# Mutating an antibody Fv against a single-stranded DNA-binding protein

The target was a single-stranded DNA-binding protein from Bacillota, a type of protein that coats exposed DNA strands during replication and repair.

Target sequence: MNNVCMSGRLAVVPEIKITKSGKEVVNATIAINRNRKDANGARIADFFDFTVWGQTAEYLAKFADKGARIEISGALRQQKYTNVAGQIVYSVYIEVGSLEIIDYKENKENKAESKPASSDGPNYLTGAPVDIPDDGMPF

Starting Fv sequences: VH: QVQLQQSGAELMKPGASVKISCKSTGYTFTDGRMEWIKQRPGHGLEWIGEIFTFNGAANYNEKFKGKATFTADTSSNTAYMQLSSLTFEDSAVYYCARVDYGDTVSSMAYWGQGTSVTVSS VL: DIVMTQSPSSLSASLGGRVTITCKASQDVKKFLGWYQHRPGKGPRLLIHGASILHPGIPSRFSGGGSGRDYSFNISNLEPEDIATYYCLQHLRTSTFGGGTKLEIK

A model of the two together, with the target as the first chain:
């Protein structure tokens, strides 16, 4: 059995793309706060890459902004590739089966400023290799 | 085979409201979104908006916010569009269309026959 | 909102001829663009999706292409049944039809 369920916040702007085979995809990241803080009092968050296809990709891209609360369920997938330096890189992502947006994108004419988010975002690790899934792709 | 059957023509008075239905057969109703399109006589096609039928999430052309309201009833496999506060400019043919995820890049592969709404005093 | 500028608004061509219709978007629509035919007395139908992919059942004399903001649509070997109005549609986030191109065959 390979199943994960997560509730968290969308860490990136969801960008929809068309693969070579004509399928629609979004590659994105979910941020999940732990129930504790680091030594400096900042919240600790984990970041997990996920992939969503087709109707779910359109739903996410049309209705969610960065920072939206979302719930996802799916399966963990491993992907490996060779980087430009010739090294084999392993990455893990969630292949999403279902997704729910909790905080829908605000109407542009809604002045109710959102935001606040708090400044308790942790230092994010960036620069991780990200492959865009394609039809017939491994995982 | 996918079919979209729309409700019949409507003759309405200004200020009234009308509800147009679009019944789906031959397709899993919750596996897509329904699009709504307007065409006034002598004018081009105009996108009104869309609804994701599995959860009711709707996305409207700004021009039609407050005019059009979408709903979906999964028990009857029927999508609805309500037009409120009708004016003479709402006289048009209204289409529903279904996005096909199978053979297309999320394009409107299936169309209803159109519903004529005439607003006159 | 993304504005779609479709050209020309009308054209006339001979049977067996070739026509080209263009659509320019106000911003990159990433090939989320379809082409639709609306014949007199009939409902609209999909011809091309994903900017260039022919919908099943549509004759190969219809074709499309482009990327970014600039898209084109072609009909070769014009037949009498091609008398119609043609529309592009971008559907990246919201959707926008082009103004339409009325094709007549002389």
């Amino acid at each position: 059995m390979n199943n994960v369920c997560m509730s968290g916040r969308l860490a990136v702007v969801p960008e929809i793309k068309i693969t070579k085979s004509g399928k629609e995809v979004v590659n994105a990241t979910i941020a999940i706060n732990r129930n504790r803080k680091d030594a400096n009092g900042a919240r600790i968050a984990d970041f997990f890459d996920f992939t969503v296809w087709g109707q779910t990709a359109e739903y996410l891209a049309k209705f969610a902004d960065k920072g939206a609360r979302i719930e996802i369920s799916g399966a963990l997938r491993q992907q490996k590739y060779t980087n430009v330096a010739g090294q084999i890189v392993y990455s893990v992502y969630i292949e999403v089966g279902s997704l729910e947006i909790i905080d829908y994108k605000e109407n542009k004419e809604n002045k109710a400023e959102s935001k606040p988010a708090s400044s308790d975002g942790p230092n994010y690790l960036t620069g991780a290799p990200v492959d865009i899934p394609d039809d017939g792709m491994p995982f | 085979q996918v079919q979209l059957q729309q409700s019949g023509a409507e003759l309405m008075k200004p200020g009234a409201s009308v509800k147009i239905s679009c019944k789906s057969t031959g397709y899993t109703f919750t596996d897509g979104r329904m699009e709504w399109i307007k065409q006034r006589p002598g004018h081009g096609l105009e996108w009104i908006g869309e609804i994701f039928t599995f959860n009711g999430a709707a996305n409207y052309n700004e021009k039609f916010k407050g005019k059009a309201t979408f709903t979906a009833d999964t028990s009857s496999n029927t999508a609805y569009m309500q037009l409120s506060s009708l004016t003479f400019e709402d006289s048009a043919v209204y289409y529903c269309a279904r996005v096909d995820y199978g053979d297309t890049v999320s394009s409107m592969a299936y169309w209803g026959q159109g519903t004529s709404v005439t607003v006159s005093s | 909102d993304i504005v779609m500028t479709q050209s020309p608004s009308s054209l006339s061509a001979s049977l067996g001829g070739r026509v080209t219709i263009t659509c320019k978007a106000s911003q990159d629509v990433k090939k989320f663009l379809g082409w639709y035919q609306h014949r007199p007395g009939k409902g609209p139908r999909l011809l091309i999706h994903g900017a260039s992919i022919l919908h099943p059942g549509i004759p190969s004399r219809f074709s499309g292409g482009g990327s970014g903001r600039d898209y084109s649509f072609n009909i070769s070997n014009l037949e009498p049944e091609d008398i119609a109005t043609y529309y592009c549609l971008q559907h990246l986030r919201t959707s926008t039809f082009g103004g339409g191109t009325k094709l007549e065959i002389k």

Residues are numbered sequentially along each chain, not by an antibody convention. All structures and binding effects described here are computed predictions, not experimental findings.

The site had two main parts. A helical face of the target presented Q55, E58, Y59, K62 and F63, mostly to heavy-chain CDR-H1 and CDR-H2. Beside it, a stretch of strand and loop from target I16 to E24 met CDR-H3 and light-chain CDR-L1. Each trial mutated the baseline, meaning the best design so far.

## Trial 1: light-chain K30G/R93E

The light-chain K30G/R93E variant was predicted to bind much more weakly than the baseline. Light-chain K30 had only grazed target E15, I16 and I18, while R93 had made a backbone hydrogen bond to target K62. The variant could not be docked reliably, so its contacts offered no explanation. Both mutations were dropped.

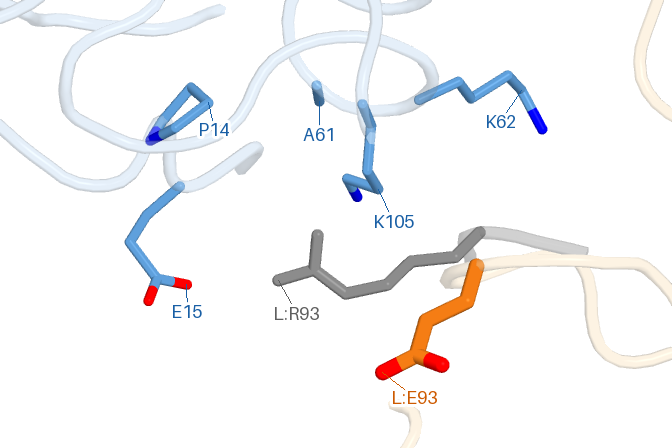
Light-chain R93E is overlaid on the baseline pose near target E15, A61 and K62, with the old side chain gray, the new one orange and target residues blue. In every panel, a dashed line is a polar contact in that particular model; the text follows the consensus of the predictions, so the two can differ.

## Trial 2: heavy-chain G32I/Y101D

Carrying heavy-chain G32I/Y101D, the binder was expected to attach less firmly. Heavy-chain G32 had made a backbone hydrogen bond to target Q55, and Y101 had lain against target G54, Q55 and E58, hydrogen-bonding to E58. Both replacements merely brushed Q55, and neighboring contacts also disappeared. Aspartate is probably a poor substitute for a ring beside a glutamate, though either mutation could have been responsible. The baseline stood.

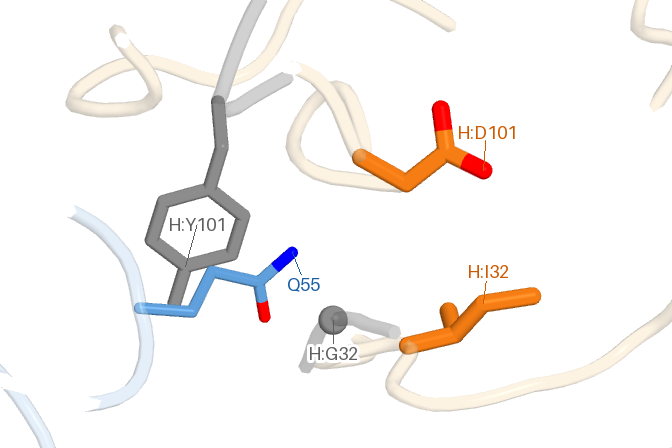
Heavy-chain G32I and Y101D are shown by target Q55, with the old binder overlaid on the new pose.

## Trial 3: heavy-chain R33N and light-chain F32L

Applied to the baseline, heavy-chain R33N with light-chain F32L disfavored predicted binding. Heavy-chain position 33 traded a salt bridge with target E58 for a hydrogen bond to Q55. Heavy-chain E50 now lay close to the like charge of E58, suggesting that the arginine had balanced two acids. Light-chain L32 kept the phenylalanine's contacts with target I16, I18 and E24 but lost K17. Neither mutation was kept.

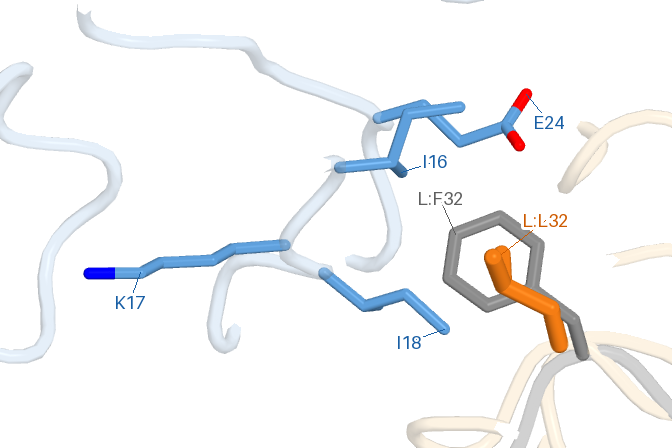
Light-chain F32L is shown with target I16, K17, I18 and E24.

## Trial 4: light-chain F32V

The light-chain F32V variant bound more weakly than the baseline in the prediction. Valine reached only target I16 and I18, losing K17 and E24. The pose shifted, and light-chain H91 and R93 gained polar contacts with target K62 and D65, respectively. These apparently did not repay the loss of a broad ring across the strand, and phenylalanine stayed.

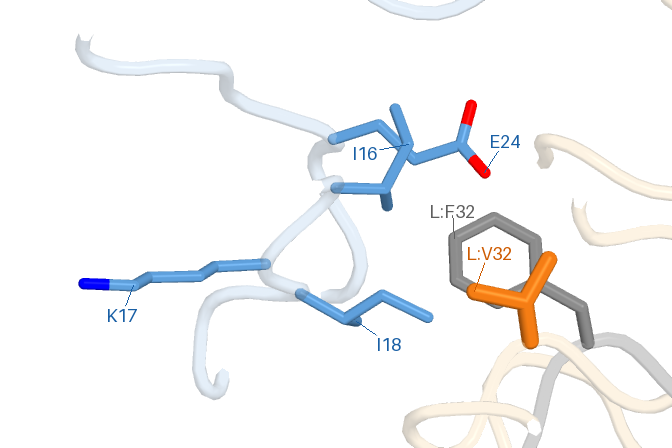
Light-chain F32V is shown with target I16, K17, I18 and E24.

## Trial 5: heavy-chain D31S/F54P

With heavy-chain D31S/F54P, the modelled attachment was far less firm. Heavy-chain position 31 only skimmed target Q55 before and after. Heavy-chain F54 had rested on target Q55 and Y59, whereas proline scarcely met Q55. Lost aromatic packing or a constrained CDR-H2 backbone may have outweighed a new backbone hydrogen bond between heavy-chain V105 and target G22. The pair was discarded.

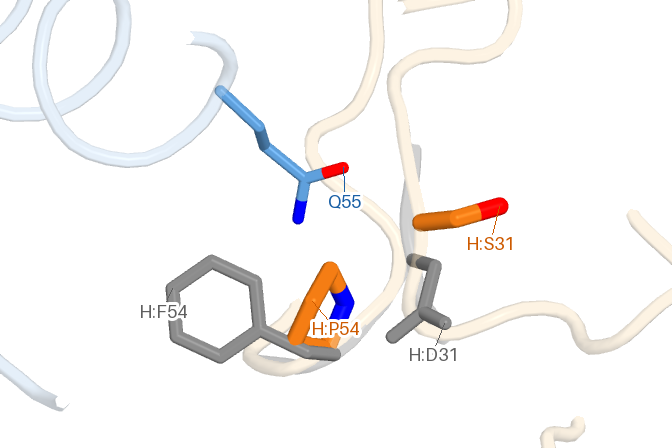
Heavy-chain D31S and F54P are shown by target Q55, with the old binder overlaid on the new pose.

## Trial 6: heavy-chain S106R

Heavy-chain S106R disfavored computed binding. This CDR-H3 serine had hydrogen-bonded to both target E24 and E58. Arginine formed a salt bridge with E24 but lost E58, the pose moved, and heavy-chain V105 came away from target I18, G22 and E24. The charge was complementary, but the side chain was probably too long for the space. Serine was retained.

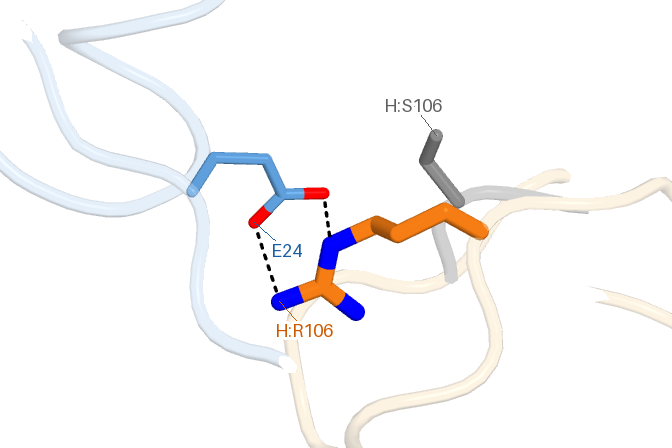
Heavy-chain S106R is shown by target E24, with the old binder overlaid on the new pose.

## Trial 7: heavy-chain F52R

Against the baseline, the heavy-chain F52R variant was predicted to bind far more weakly. This CDR-H2 phenylalanine had covered target Q55, E58, Y59, K62 and F63, the center of the helical face. No dependable pose emerged with arginine. Plausibly, a flexible, charged side chain could not replace a flat ring next to target K62. The baseline was unchanged.

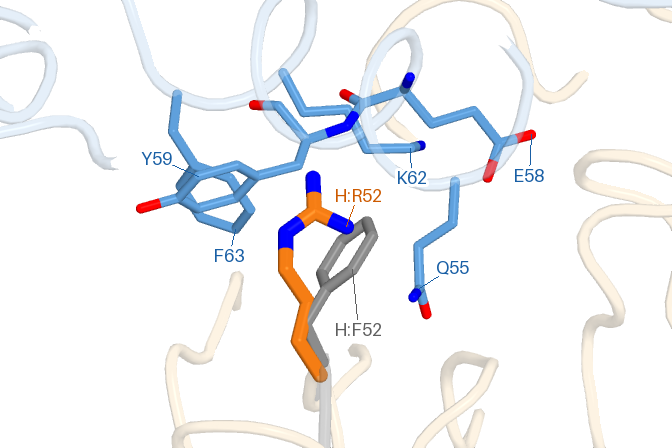
Heavy-chain F52R is overlaid on the baseline pose near target Q55, E58, Y59, K62 and F63.

## Trial 8: heavy-chain R33Y and light-chain L92M

Carrying heavy-chain R33Y and light-chain L92M, the binder was expected to hold much less firmly. Tyrosine could not preserve the arginine's salt bridge to target E58, while light-chain L92 had been only marginally in touch with target I16 and K62. The lost charge was the likelier cause, but the variant's placement was too uncertain to tell. Both mutations were set aside.

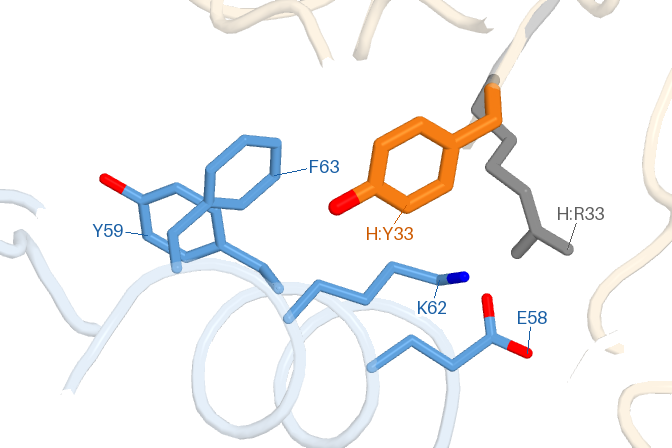
Heavy-chain R33Y is overlaid on the baseline pose near target E58, Y59, K62 and F63.

## Trial 9: heavy-chain F54G and light-chain F32Y

Together, heavy-chain F54G and light-chain F32Y strongly disfavored predicted binding. Glycine made no lasting target contact, heavy-chain F52 lost target Q55, and heavy-chain N55 lost its hydrogen bond to target Y59. Light-chain Y32 gained a hydrogen bond to target E24 but lost K17. As in trial 5, removing the heavy-chain ring may have loosened CDR-H2, though neither trial isolated it. The baseline remained.

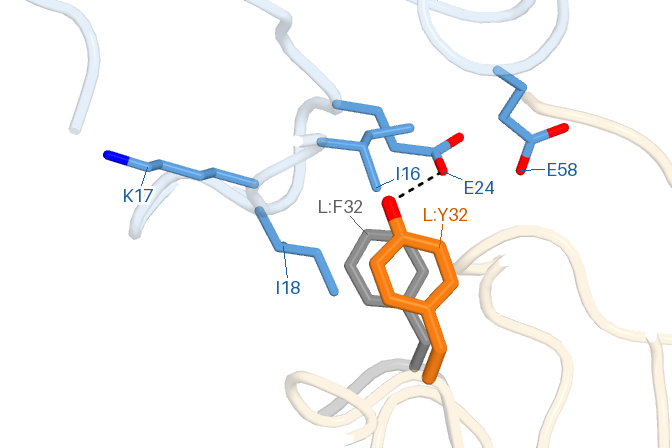
Light-chain F32Y is shown with target I16, K17, I18, E24 and E58.

## Trial 10: heavy-chain F52Y/T104G

The heavy-chain F52Y/T104G variant was predicted to bind more tightly than the baseline. Heavy-chain Y52 kept the ring's packing on target Q55, E58, K62 and F63, gave up Y59, and added hydrogen bonds to E58 and K62. A hydroxyl can both donate and accept, which suits such an acid and base pair.

In CDR-H3, T104 had made no stable contact, and glycine lightly touched target S21, G22 and K23. Heavy-chain S106 gained packing on target E24, while V105 lost target I18 and G22. Tyrosine offered the clearer explanation but was not tested alone. Both mutations entered the baseline.

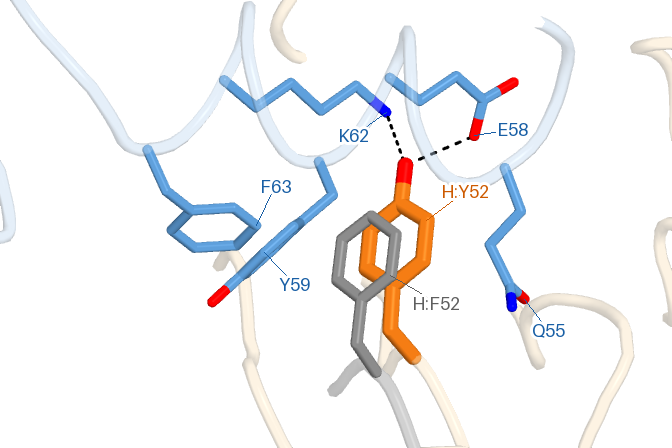
Heavy-chain F52Y is shown with target Q55, E58, Y59, K62 and F63.

## Trial 11: heavy-chain G32E/G104S

With heavy-chain G32E/G104S, the modelled hold on the target was much less firm. Glutamate, like isoleucine earlier, lost the glycine's backbone hydrogen bond to target Q55. Serine settled against target K23, and the pose shifted. Heavy-chain position 32 may have had little room for a side chain, although both substitutions there came with a second mutation. Both glycines stayed.

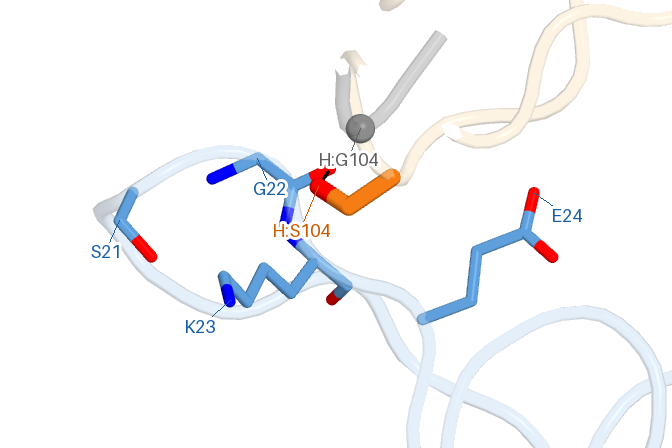
Heavy-chain G104S is shown by target S21, G22, K23 and E24, with the old binder overlaid on the new pose.

## Trial 12: heavy-chain N55Y

Applied to the baseline, heavy-chain N55Y favored predicted binding. By this stage the asparagine had only a faint touch on target Y59 and Y104. Tyrosine packed against target Q55 and Y59 and hydrogen-bonded to T56, while heavy-chain S106 regained a hydrogen bond to target E24. Heavy-chain F54 lost its packing on Q55 and Y59, so the new ring seemed to take over that role and add a polar anchor. N55Y was carried forward.

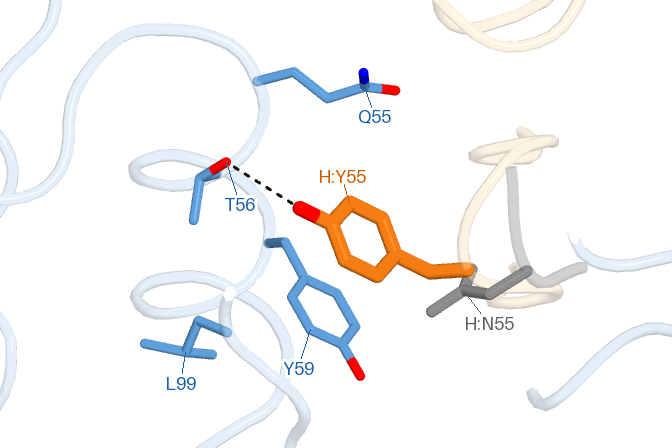
Heavy-chain N55Y is shown by target Q55, T56, Y59 and L99, with the old binder overlaid on the new pose.

## Trial 13: heavy-chain G104K

The heavy-chain G104K variant and the baseline were predicted to bind about equally. Where glycine had skimmed the target's loop, lysine packed on target K23 and W53 and made a backbone hydrogen bond with E24. Heavy-chain D103 gained a salt bridge to K23, while S106 lost packing on E24. The contacts did not explain why these additions brought no net gain. Glycine was kept, though it appeared not to be essential.

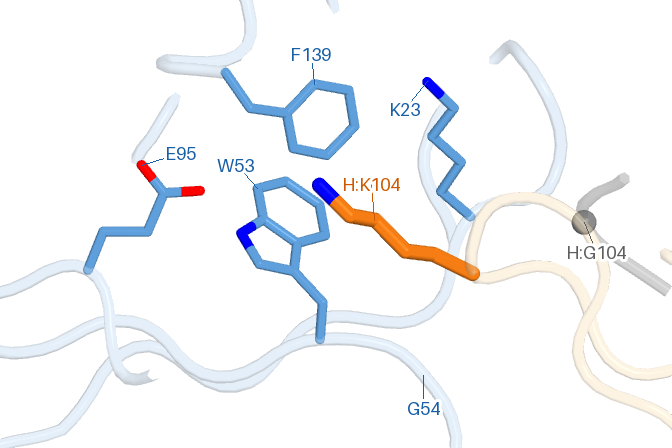
Heavy-chain G104K is shown by target K23, W53 and G54, with the old binder overlaid on the new pose.

## Trial 14: heavy-chain Y52N/N59F

Carrying heavy-chain Y52N/N59F, the binder was expected to attach far less firmly. Asparagine at heavy-chain position 52 replaced the tyrosine's extensive contacts with a hydrogen bond to target Q55. Heavy-chain F59 extended that position's packing from target F63 to K62, but the pose shifted and heavy-chain Y55 lost target Q55. A ring at the edge apparently could not replace one at the center. Neither mutation was adopted.

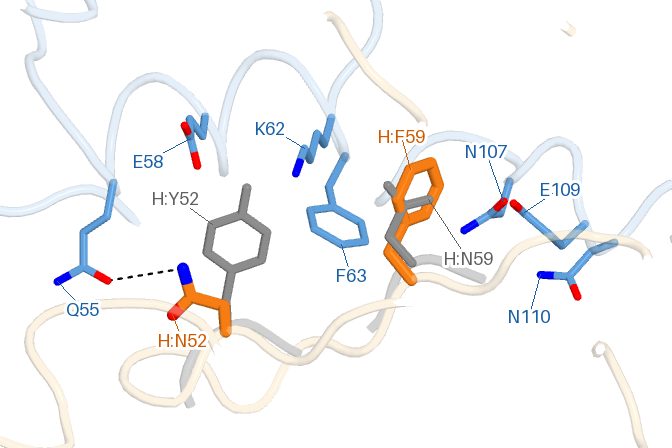
Heavy-chain Y52N and N59F are shown with target residues including Q55, E58, K62 and F63.

## Trial 15: heavy-chain Y52S/S106P

Heavy-chain Y52S/S106P strongly disfavored computed binding. Serine at heavy-chain position 52 hardly reached target Q55, suggesting that a hydroxyl needed the ring to position it. Proline still lay against target E24 but lost the hydrogen bond, and light-chain K30 lost its bond to the backbone of target I16. The mutations' separate costs were unknown, and the baseline stood.

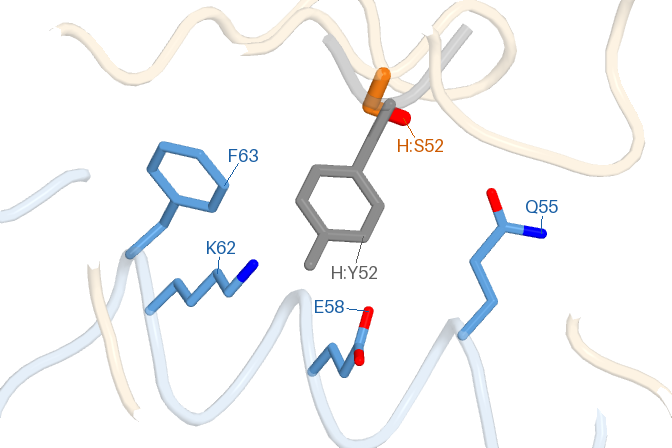
Heavy-chain Y52S is shown with target Q55, E58, K62 and F63.

## The final design

The best design came from trial 12 and carried heavy-chain F52Y/N55Y/T104G. It was predicted to bind more tightly than the starting Fv, with a confidently modelled interface.

Final Fv sequences: VH: QVQLQQSGAELMKPGASVKISCKSTGYTFTDGRMEWIKQRPGHGLEWIGEIYTFYGAANYNEKFKGKATFTADTSSNTAYMQLSSLTFEDSAVYYCARVDYGDGVSSMAYWGQGTSVTVSS VL: DIVMTQSPSSLSASLGGRVTITCKASQDVKKFLGWYQHRPGKGPRLLIHGASILHPGIPSRFSGGGSGRDYSFNISNLEPEDIATYYCLQHLRTSTFGGGTKLEIK

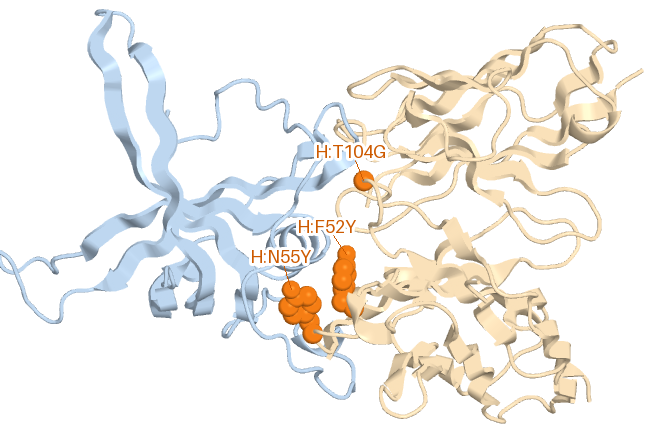
The whole final complex is shown with the target pale blue, the binder pale orange and the side chains that differ from the start as orange spheres.

## What this target wants from a binder

On the helical face, the predictions favored aromatic rings with hydrogen-bonding tips. Heavy-chain Y52 sat centrally over target E58 and K62, Y55 covered target Q55 and Y59 while bonding to T56, and Y101 engaged target G54, Q55 and E58. Heavy-chain R33 and E50 supplied opposite charges for target E58 and K62, respectively. Along the strand, the predictions favored a broad phenylalanine at light-chain position 32 and a small, polar serine at heavy-chain position 106, facing target E24.

Single mutations argued against arginine at heavy-chain positions 52 and 106 and valine at light-chain position 32. Paired mutations argued, less conclusively, against small residues at heavy-chain position 52, replacing heavy-chain G32, R33 or Y101, and removing heavy-chain F54 while it still covered the helix. New contacts alone were a poor guide: the favored variants added hydrogen bonds while keeping the helical face covered by rings.